# Mutating a nanobody against an RNA polymerase sigma-70 factor

The target is an RNA polymerase sigma-70 factor from Sphingobacteriaceae.

Target sequence: MTEYKLYDDQHLVQLMRSDERAFAEIYDRYWDKMLGVAYNRLGNLEEAEECVQDVLYKLWKLREDLDLVSLELRSYLARAIRNQAFNILDRRYRERVKHGNYTPTEDIYLLSPERELIIRELQQQIDDSINALPPQCQLVFKLSRQQGLSNKEIAETLNLSENTVKSHLKKANKDIQGNIKLLTTLVFFYTFL

Starting nanobody, numbered sequentially along the chain: QVQLQESGGGLVQAGGSLRLSCATSTHLRSLFAVAWFRQAPGKEREFVAVLNIMFGTTDYANSVKNRFTISRDNAKNTVYLQMNSLKPEDTAVYYCAALRRRGDTTDPSEYNNWGQGTQVTVSS

The predicted pose of the binder on its target:
């Protein structure tokens, strides 16, 4: 049994060239981090979600062509998000220039200590949202998302039915998504002045 | 918000075929998965078929394996469900749903983008 949650980024990058499960771990590890970065640049949650999905899709599609050995995965993903966000902003700019209204705005985003703090604050608010769940719902969610246990394994560990485990996961996922949207909006409002 | 519009439902005799379409408002490649669910009167919504866009794979409920085929047309941003050898038990409202991030693709509670549904009725 391969527990990719225990692998560091460098090993996952090597394995993802031939193993969908290694890529799935990268996806799960970085989705929320990238969403925060994308939202901070775009100010629109749906565009940020599309931006992250596009970056991850391209990473998977081009996995054999990319030289990721020379770059840390986190830094690569941050730059890929910046580039994709820039493409979206450039498209907005070209539409505005067609209407004669704007000069270009350079939107410089770097993976700086301040930006890492914003990402960590989004992670903390997600953790706080998890901690606000009913206790059994919280435990089920943590075992599933953070330890990678199947619904059957969770049911056995907690002495619950699989249907009860599924019900807890459905509620937890719905509540966490709502809190992510709220936090992304608030972080944007206070981070860009 | 991904908007989804189903079409192609109707009345068909047992043994017949129908093809359902699900048009999406966004490029398919920006989605993690597109799935079909169905709900018969008095029953819960159940998984039928899924196209995992990220990995290019498909999965089917056991009750429809080898009779239903899910496919896509990227140029039209449309996902199809070809339904062959239809049975009266297949009578239901069929819903298209989209998943924007990785999750359990067979669980309807994971999906937050749904079409309005299309009725399929299979008569004896």
């Amino acid at each position: 049994m391969t527990e990719y949650k225990l692998y560091d980024d460098q090993h996952l990058v090597q394995l993802m060239r031939s193993d969908e499960r290694a890529f799935a771990e990268i996806y799960d590890r970085y989705w929320d981090k990238m969403l925060g970065v994308a939202y901070n640049r775009l100010g629109n949650l749906e565009e940020a979600e599309e931006c992250v999905q596009d970056v991850l899709y391209k990473l998977w599609k081009l996995r054999e062509d990319l030289d990721l050995v020379s770059l840390e995965l986190r830094s690569y993903l941050a730059r890929a998000i910046r580039n994709q966000a820039f493409n979206i902003l450039d498209r907005r700019y070209r539409e505005r220039v067609k209407h004669g209204n704007y000069t270009p705005t350079e939107d410089i985003y770097l993976l700086s200590p301040e930006r890492e703090l914003i990402i960590r604050e989004l992670q903390q608010q997600i953790d706080d949202s998890i901690n606000a769940l009913p206790p059994q719902c919280q435990l089920v969610f943590k075992l599933s998302r953070q330890q990678g246990l199947s619904n059957k394994e969770i049911a056995e560990t907690l002495n619950l039915s699989e249907n009860t485990v599924k019900s807890h996961l459905k509620k937890a996922n719905k509540d966490i998504q709502g809190n992510i949207k709220l936090l992304t909006t608030l972080v944007f409002f206070y981070t860009f002045l | 918000q991904v908007q989804l519009q189903e079409s192609g439902g109707g009345l068909v005799q047992a043994g017949g075929s129908l093809r359902l379409s699900c048009a999406t408002s966004t490029h398919l490649r920006s989605l993690f998965a597109v799935a079909w669910f169905r709900q018969a009167p008095g029953k819960e919504r159940e998984f039928v078929a899924v196209l995992n866009i990220m990995f290019g794979t498909t999965d089917y409920a056991n009750s429809v394996k080898n009779r239903f085929t899910i496919s896509r047309d990227n140029a039209k941003n449309t996902v199809y469900l070809q339904m062959n050898s239809l049975k009266p038990e297949d009578t239901a409202v069929y819903y298209c749903a989209a998943l924007r991030r990785r999750g359990d693709t067979t669980d309807p509670s994971e999906y937050n983008n749904w079409g309005q549904g299309t009725q399929v009725t299979v008569s004896s």

All structures and binding changes here are computed predictions, with nothing measured at the bench.

## 1. F55→W

The nanobody's F55, in CDR2, rests against target residues E20, F23 and W60. Predicted consequence of F55→W: weakened binding.

Tryptophan touches the same residues. Elsewhere, binder H27 gains a hydrogen bond to target E50, while binder R100 loses one to the target's E46 backbone. The larger ring may nudge the other loops without adding anything locally. The starting design remains the template.

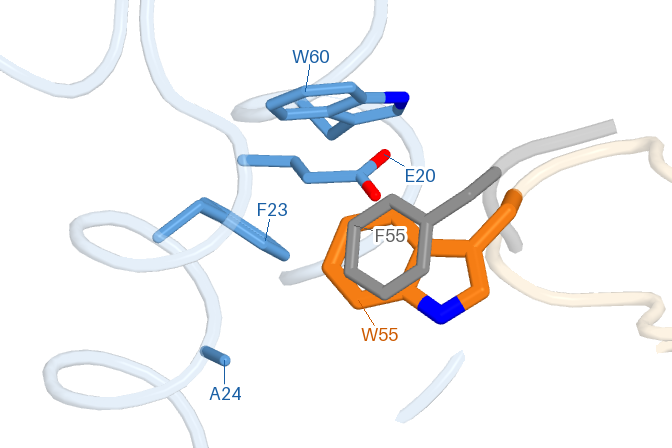
F55→W beside target E20, F23, A24 and W60, with the old side chain gray, the new one orange and target residues blue. Dashes in these pictures mark polar contacts in a single prediction; only those that persist from model to model count as bonds in the text.

## 2. F32→N

In CDR1, binder F32 lies against target Y27. Applied to this binder, F32→N yields a looser predicted complex.

The variant has no reliable docked position, so there are no new contacts to read. A small polar amide is probably a poor substitute for a ring next to tyrosine. F32 stays.

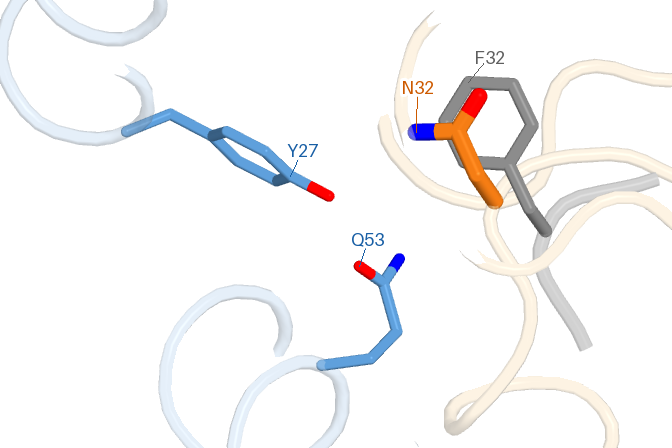
F32→N with target Y27 and Q53.

## 3. R29→S

Binder R29, also in CDR1, forms a salt bridge with target D54 and touches Y57, but sits near the positive K58. With R29→S in place, predicted binding is stronger than for the template.

Serine keeps the Y57 contact, and binder M54 now reaches target W60. Shedding bulk and the repulsion from K58 apparently outweighs losing the salt bridge. This variant becomes the template.

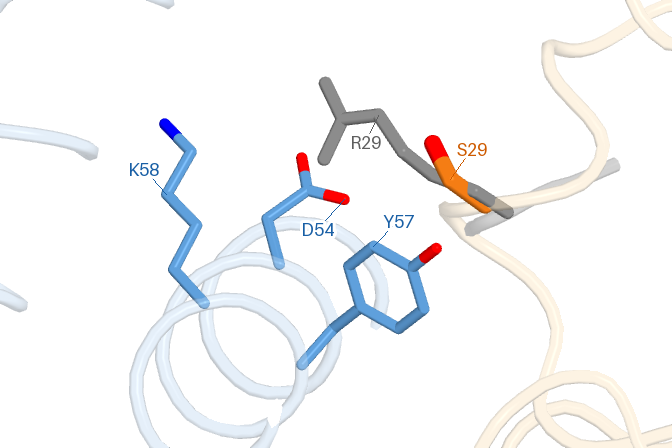
R29→S with target D54, Y57 and K58.

## 4. R101→W

In CDR3, binder R101 leans on target W31 and pairs with D32. The predicted consequence of R101→W is greatly weakened binding.

No dependable binding mode emerges. Tryptophan might look like a good partner for W31, but it removes the charge facing D32, and its rigid ring may not fit where a flexible chain did. The template keeps R101.

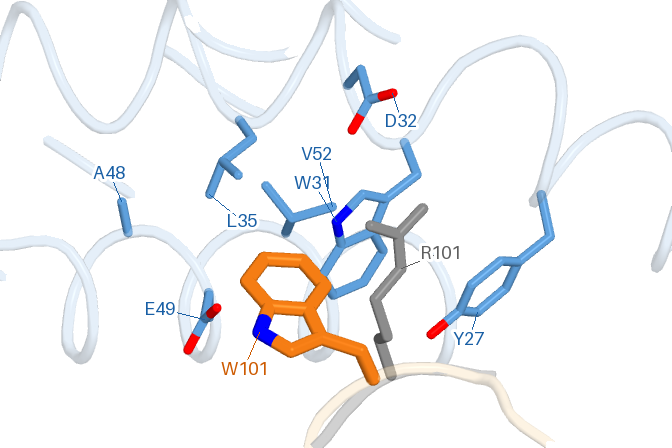
R101→W laid onto the earlier design's pose, with nearby target residues including Y27, W31 and D32.

## 5. M54→F

Binder M54, in CDR2, sits in a hydrophobic patch formed by target F23, Y27, L56, Y57 and W60. M54→F yields a binder predicted to hold the target more tightly.

Phenylalanine gives up W60, adds Q53 and keeps the rest, and the nanobody settles differently. Binder S29 leaves target Y57 to hydrogen-bond with E50, and the backbone hydrogen bond to target Q53 passes from binder L31 to R100. A rigid ring plausibly suits this aromatic patch, though the repositioning may also contribute. F54 is carried forward.

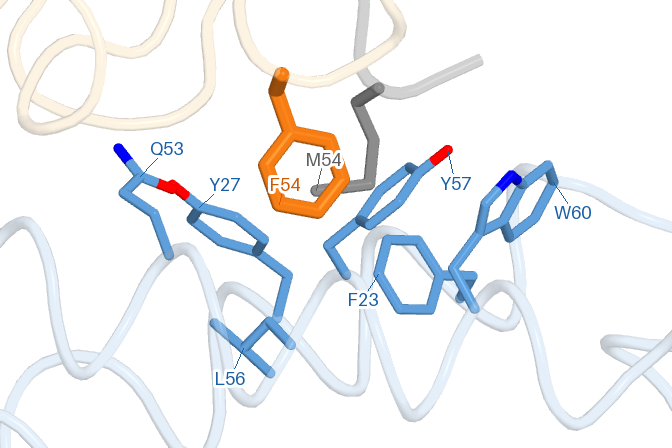
M54→F among target F23, Y27, Q53, L56, Y57 and W60.

## 6. R101→K

This mutation swaps the binder arginine beside target W31 and D32 for the other long, positive residue. With R101→K in place, modelled binding is about the same as for the template.

Lysine still touches W31, but the D32 salt bridge is gone. That particular pairing therefore seems dispensable, perhaps because a positive charge near an acidic surface helps even without it. With no gain, R101 stays.

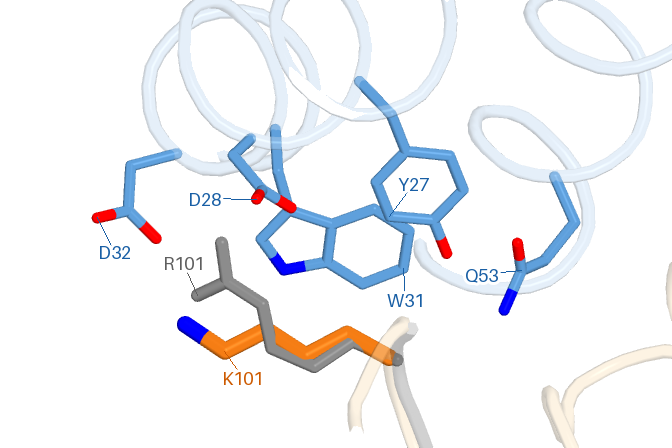
R101→K with target Y27, D28, W31, D32 and Q53.

## 7. F32→I

Here the binder ring that meets target Y27 is replaced by a branched aliphatic side chain. Predicted consequence of F32→I: sharply weakened binding.

As with asparagine, the nanobody cannot be placed with confidence. Hydrophobicity alone is evidently not enough, and the flat ring probably matters, either against Y27 or in shaping CDR1. The template is unchanged.

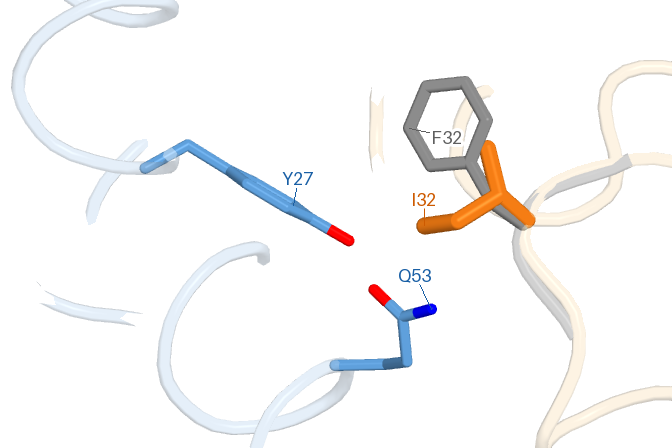
F32→I laid onto the earlier design's pose, with target Y27 and Q53.

## 8. F54→Y

Binder F54 contacts target F23, Y27, Q53, L56 and Y57, and tyrosine adds just a hydroxyl to it. Applied to the template, F54→Y yields a far looser binder in the prediction.

The variant has no trustworthy docked arrangement. A likely reason is that the hydroxyl would enter a snug, greasy site with no room or hydrogen-bond partner for it. F54 is retained.

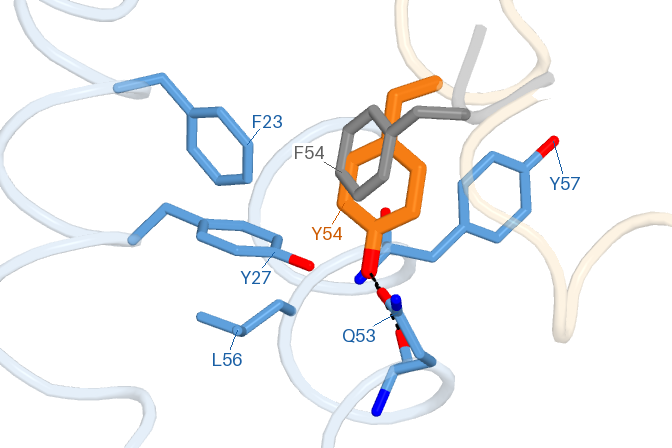
F54→Y among target F23, Y27, Q53, L56 and Y57.

## 9. H27→R

In the template, CDR1 residue H27 makes no consistent contact with the target. With H27→R in place, binding is predicted to be stronger.

Arginine forms a salt bridge with target E50, lies along E46 and hydrogen-bonds to E46 through its own backbone. Binder S30 also comes into contact with E46. Reaching these glutamates seems worth the cost of approaching the target's positive R91. R27 joins the template.

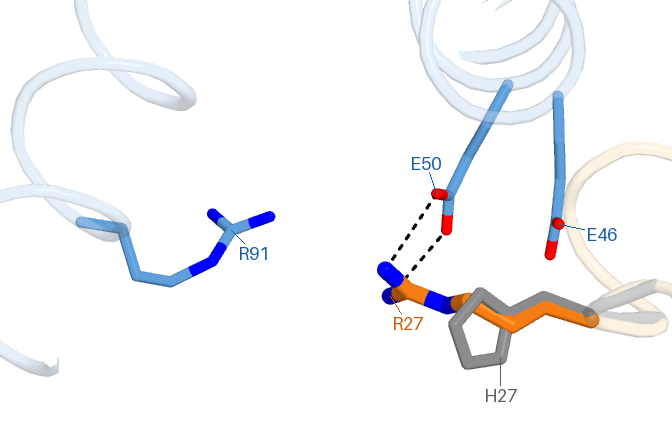
H27→R with target E46, E50 and R91, the old binder laid onto the new pose.

## 10. R102→P

Binder R102, in CDR3, rests against target A24 and Y27, makes a backbone hydrogen bond to Y27 and forms a salt bridge with D28. The computed consequence of R102→P is much weaker binding.

No convincing complex is found. Proline removes the charge, the long side chain and the backbone NH at once, and it restricts the loop's shape. Any of these could be responsible. R102 stays.

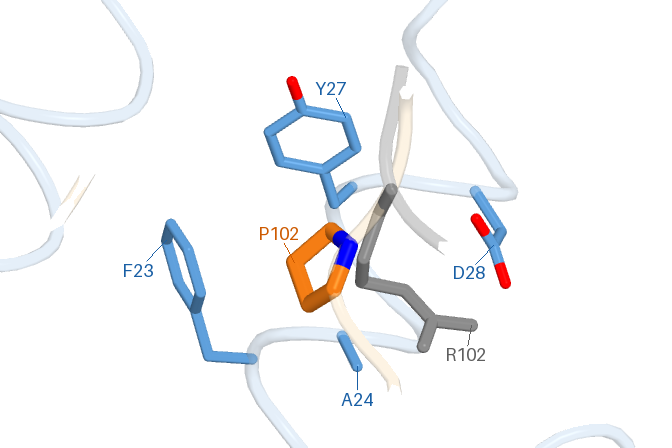
R102→P with target F23, A24, Y27 and D28.

## 11. F54→M

This mutation returns methionine to the binder position facing target F23, Y27, Q53, L56 and Y57, now with R27 present. F54→M yields a binder expected to be far looser than the template.

Methionine trades Q53 for W60, adding a backbone hydrogen bond there, and the nanobody moves. Earlier contacts return, from binder S29 to target Y57 and from binder L31 to target Q53. Binder R27 gains a salt bridge with target D54, but it and binder T26 both lose target E46. This suggests that F54 helps set the orientation in which CDR1 reaches E46. The template keeps it.

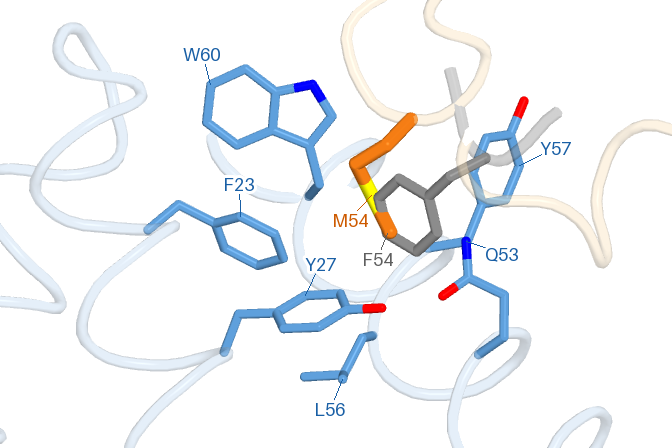
F54→M among target F23, Y27, Q53, L56, Y57 and W60.

## 12. S29→A

Binder S29 touches target E50 and hydrogen-bonds to it. With S29→A in place, predicted binding roughly matches the template's.

Alanine keeps the contact but cannot make the side-chain hydrogen bond. Small size thus appears to matter more here than the hydroxyl. S29 remains, since nothing is gained.

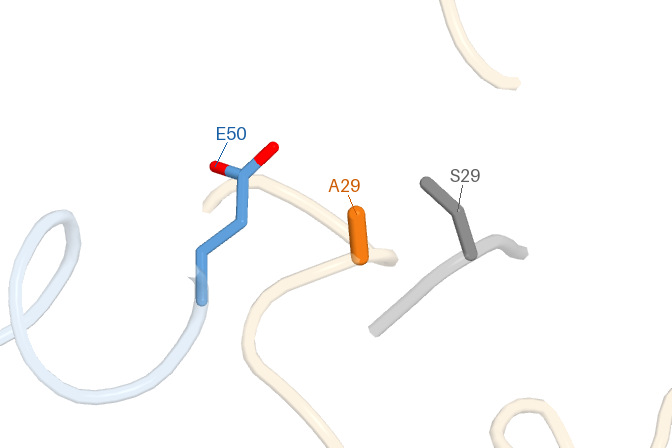
S29→A next to target E50.

## 13. R102→H

Histidine now replaces the binder arginine that contacts target A24 and Y27 and pairs with D28. Predicted consequence of R102→H: weakened binding.

Histidine still touches A24 and Y27 and hydrogen-bonds to D28, but the salt bridge and the backbone hydrogen bond to Y27 disappear. A shorter, mostly neutral side chain seems to do only part of arginine's job. R102 is kept.

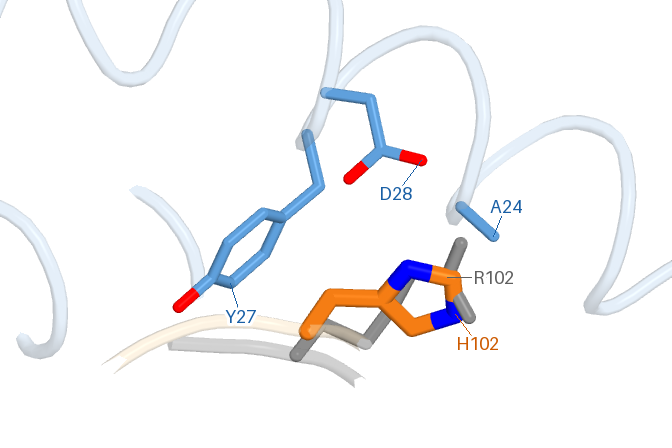
R102→H with target A24, Y27 and D28.

## 14. R101→S

This variant puts a small, neutral residue in place of binder R101, the partner of target W31 and D32. Applied to the template, R101→S yields a much looser predicted complex.

Serine still touches W31 and has no salt bridge to D32. That was also true of lysine, so the contacts alone don't explain the drop. The likely difference is lysine's length and positive charge. R101 stays.

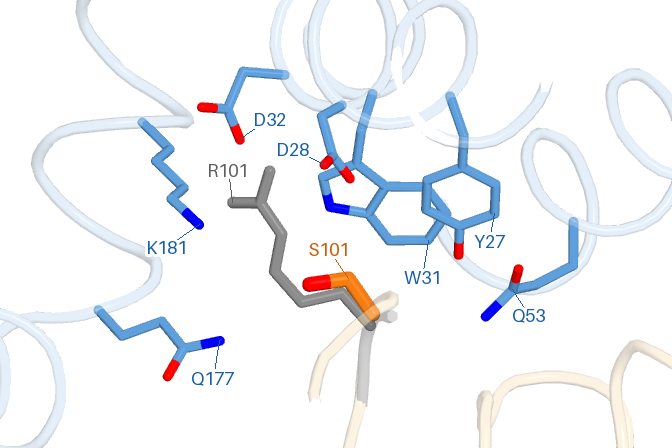
R101→S with nearby target residues including D28, W31 and D32.

## 15. R101→E

Next comes a charge reversal at the same binder position, beside target W31 and D32. With R101→E in place, modelled binding is far weaker than for the template.

Glutamate touches and hydrogen-bonds to W31 and even finds a salt bridge with target K181, but it brings negative charge close to D32. The new contacts apparently cannot offset that. Of the residues tried here, only the positive ones hold up in the predictions, and the template keeps arginine.

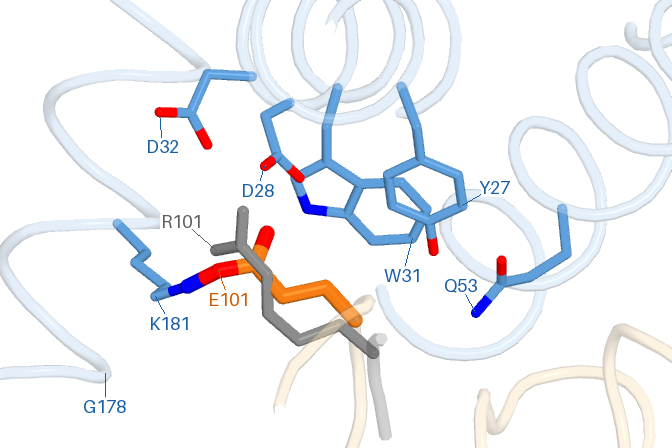
R101→E with nearby target residues including W31, D32 and K181.

## 16. T26→R

Binder T26, in CDR1, sits against target E46. The predicted consequence of T26→R is strengthened binding.

Arginine preserves the E46 contact and extends to a salt bridge with target E49. As at binder position 27, a long positive side chain seems well matched to this cluster of glutamates. This variant becomes the template.

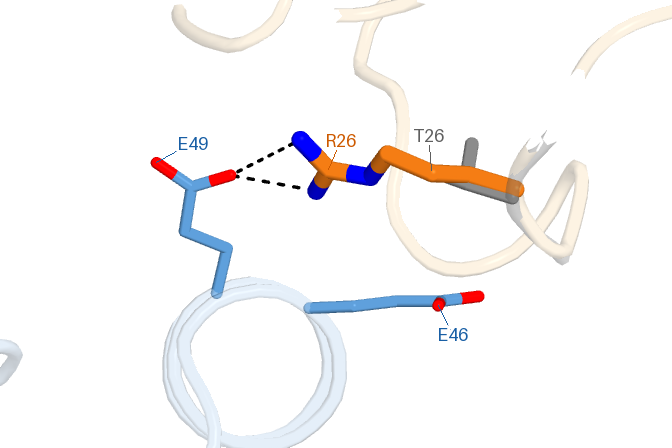
T26→R with target E46 and E49.

## 17. S29→K

Lysine replaces binder S29, which lies against target E50 and hydrogen-bonds to it. S29→K yields a binder predicted to be far looser.

The variant cannot be docked with any certainty. Although the charge looks suitable for E50, there is probably too little room. That reading fits alanine being tolerated and serine improving on the original arginine. S29 stays.

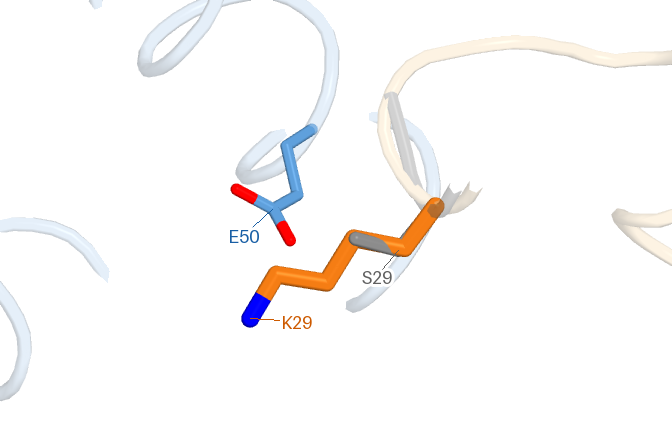
S29→K laid onto the earlier design's pose, next to target E50.

## The final design and what the target wants

The best design is variant 16, carrying T26→R, H27→R, R29→S and M54→F. It is predicted to bind far better than the starting nanobody, and its interface is modelled with confidence.

Final sequence: QVQLQESGGGLVQAGGSLRLSCATSRRLSSLFAVAWFRQAPGKEREFVAVLNIFFGTTDYANSVKNRFTISRDNAKNTVYLQMNSLKPEDTAVYYCAALRRRGDTTDPSEYNNWGQGTQVTVSS

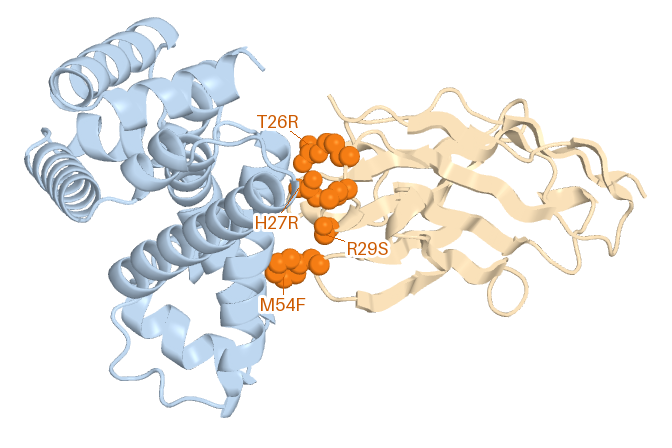
The whole final complex, with the target pale blue, the binder pale orange and side chains that differ from the start as orange spheres.

The site is a helical surface with a hydrophobic patch flanked by acidic residues. On the patch, the predictions favor phenylalanine at three binder positions: F54 against target F23, Y27, L56 and Y57, F55 against target F23 and W60, and F32 against target Y27. Even close relatives fare worse, whether tyrosine or methionine at 54, tryptophan at 55 or isoleucine at 32.

On the acidic flanks, they favor long, positive side chains. Binder R26 and R27 engage target E46, E49 and E50, with binder R100, which was never varied, also pairing with E49. Binder R101 faces target W31 and D32, where lysine does about as well, and binder R102 pairs with target D28. The predictions argue against serine, glutamate or tryptophan at 101, and against histidine or proline at 102.

Positive charge is not welcome everywhere, though. At binder position 29, close against target E50, the predictions favor a small serine or alanine over a long basic residue.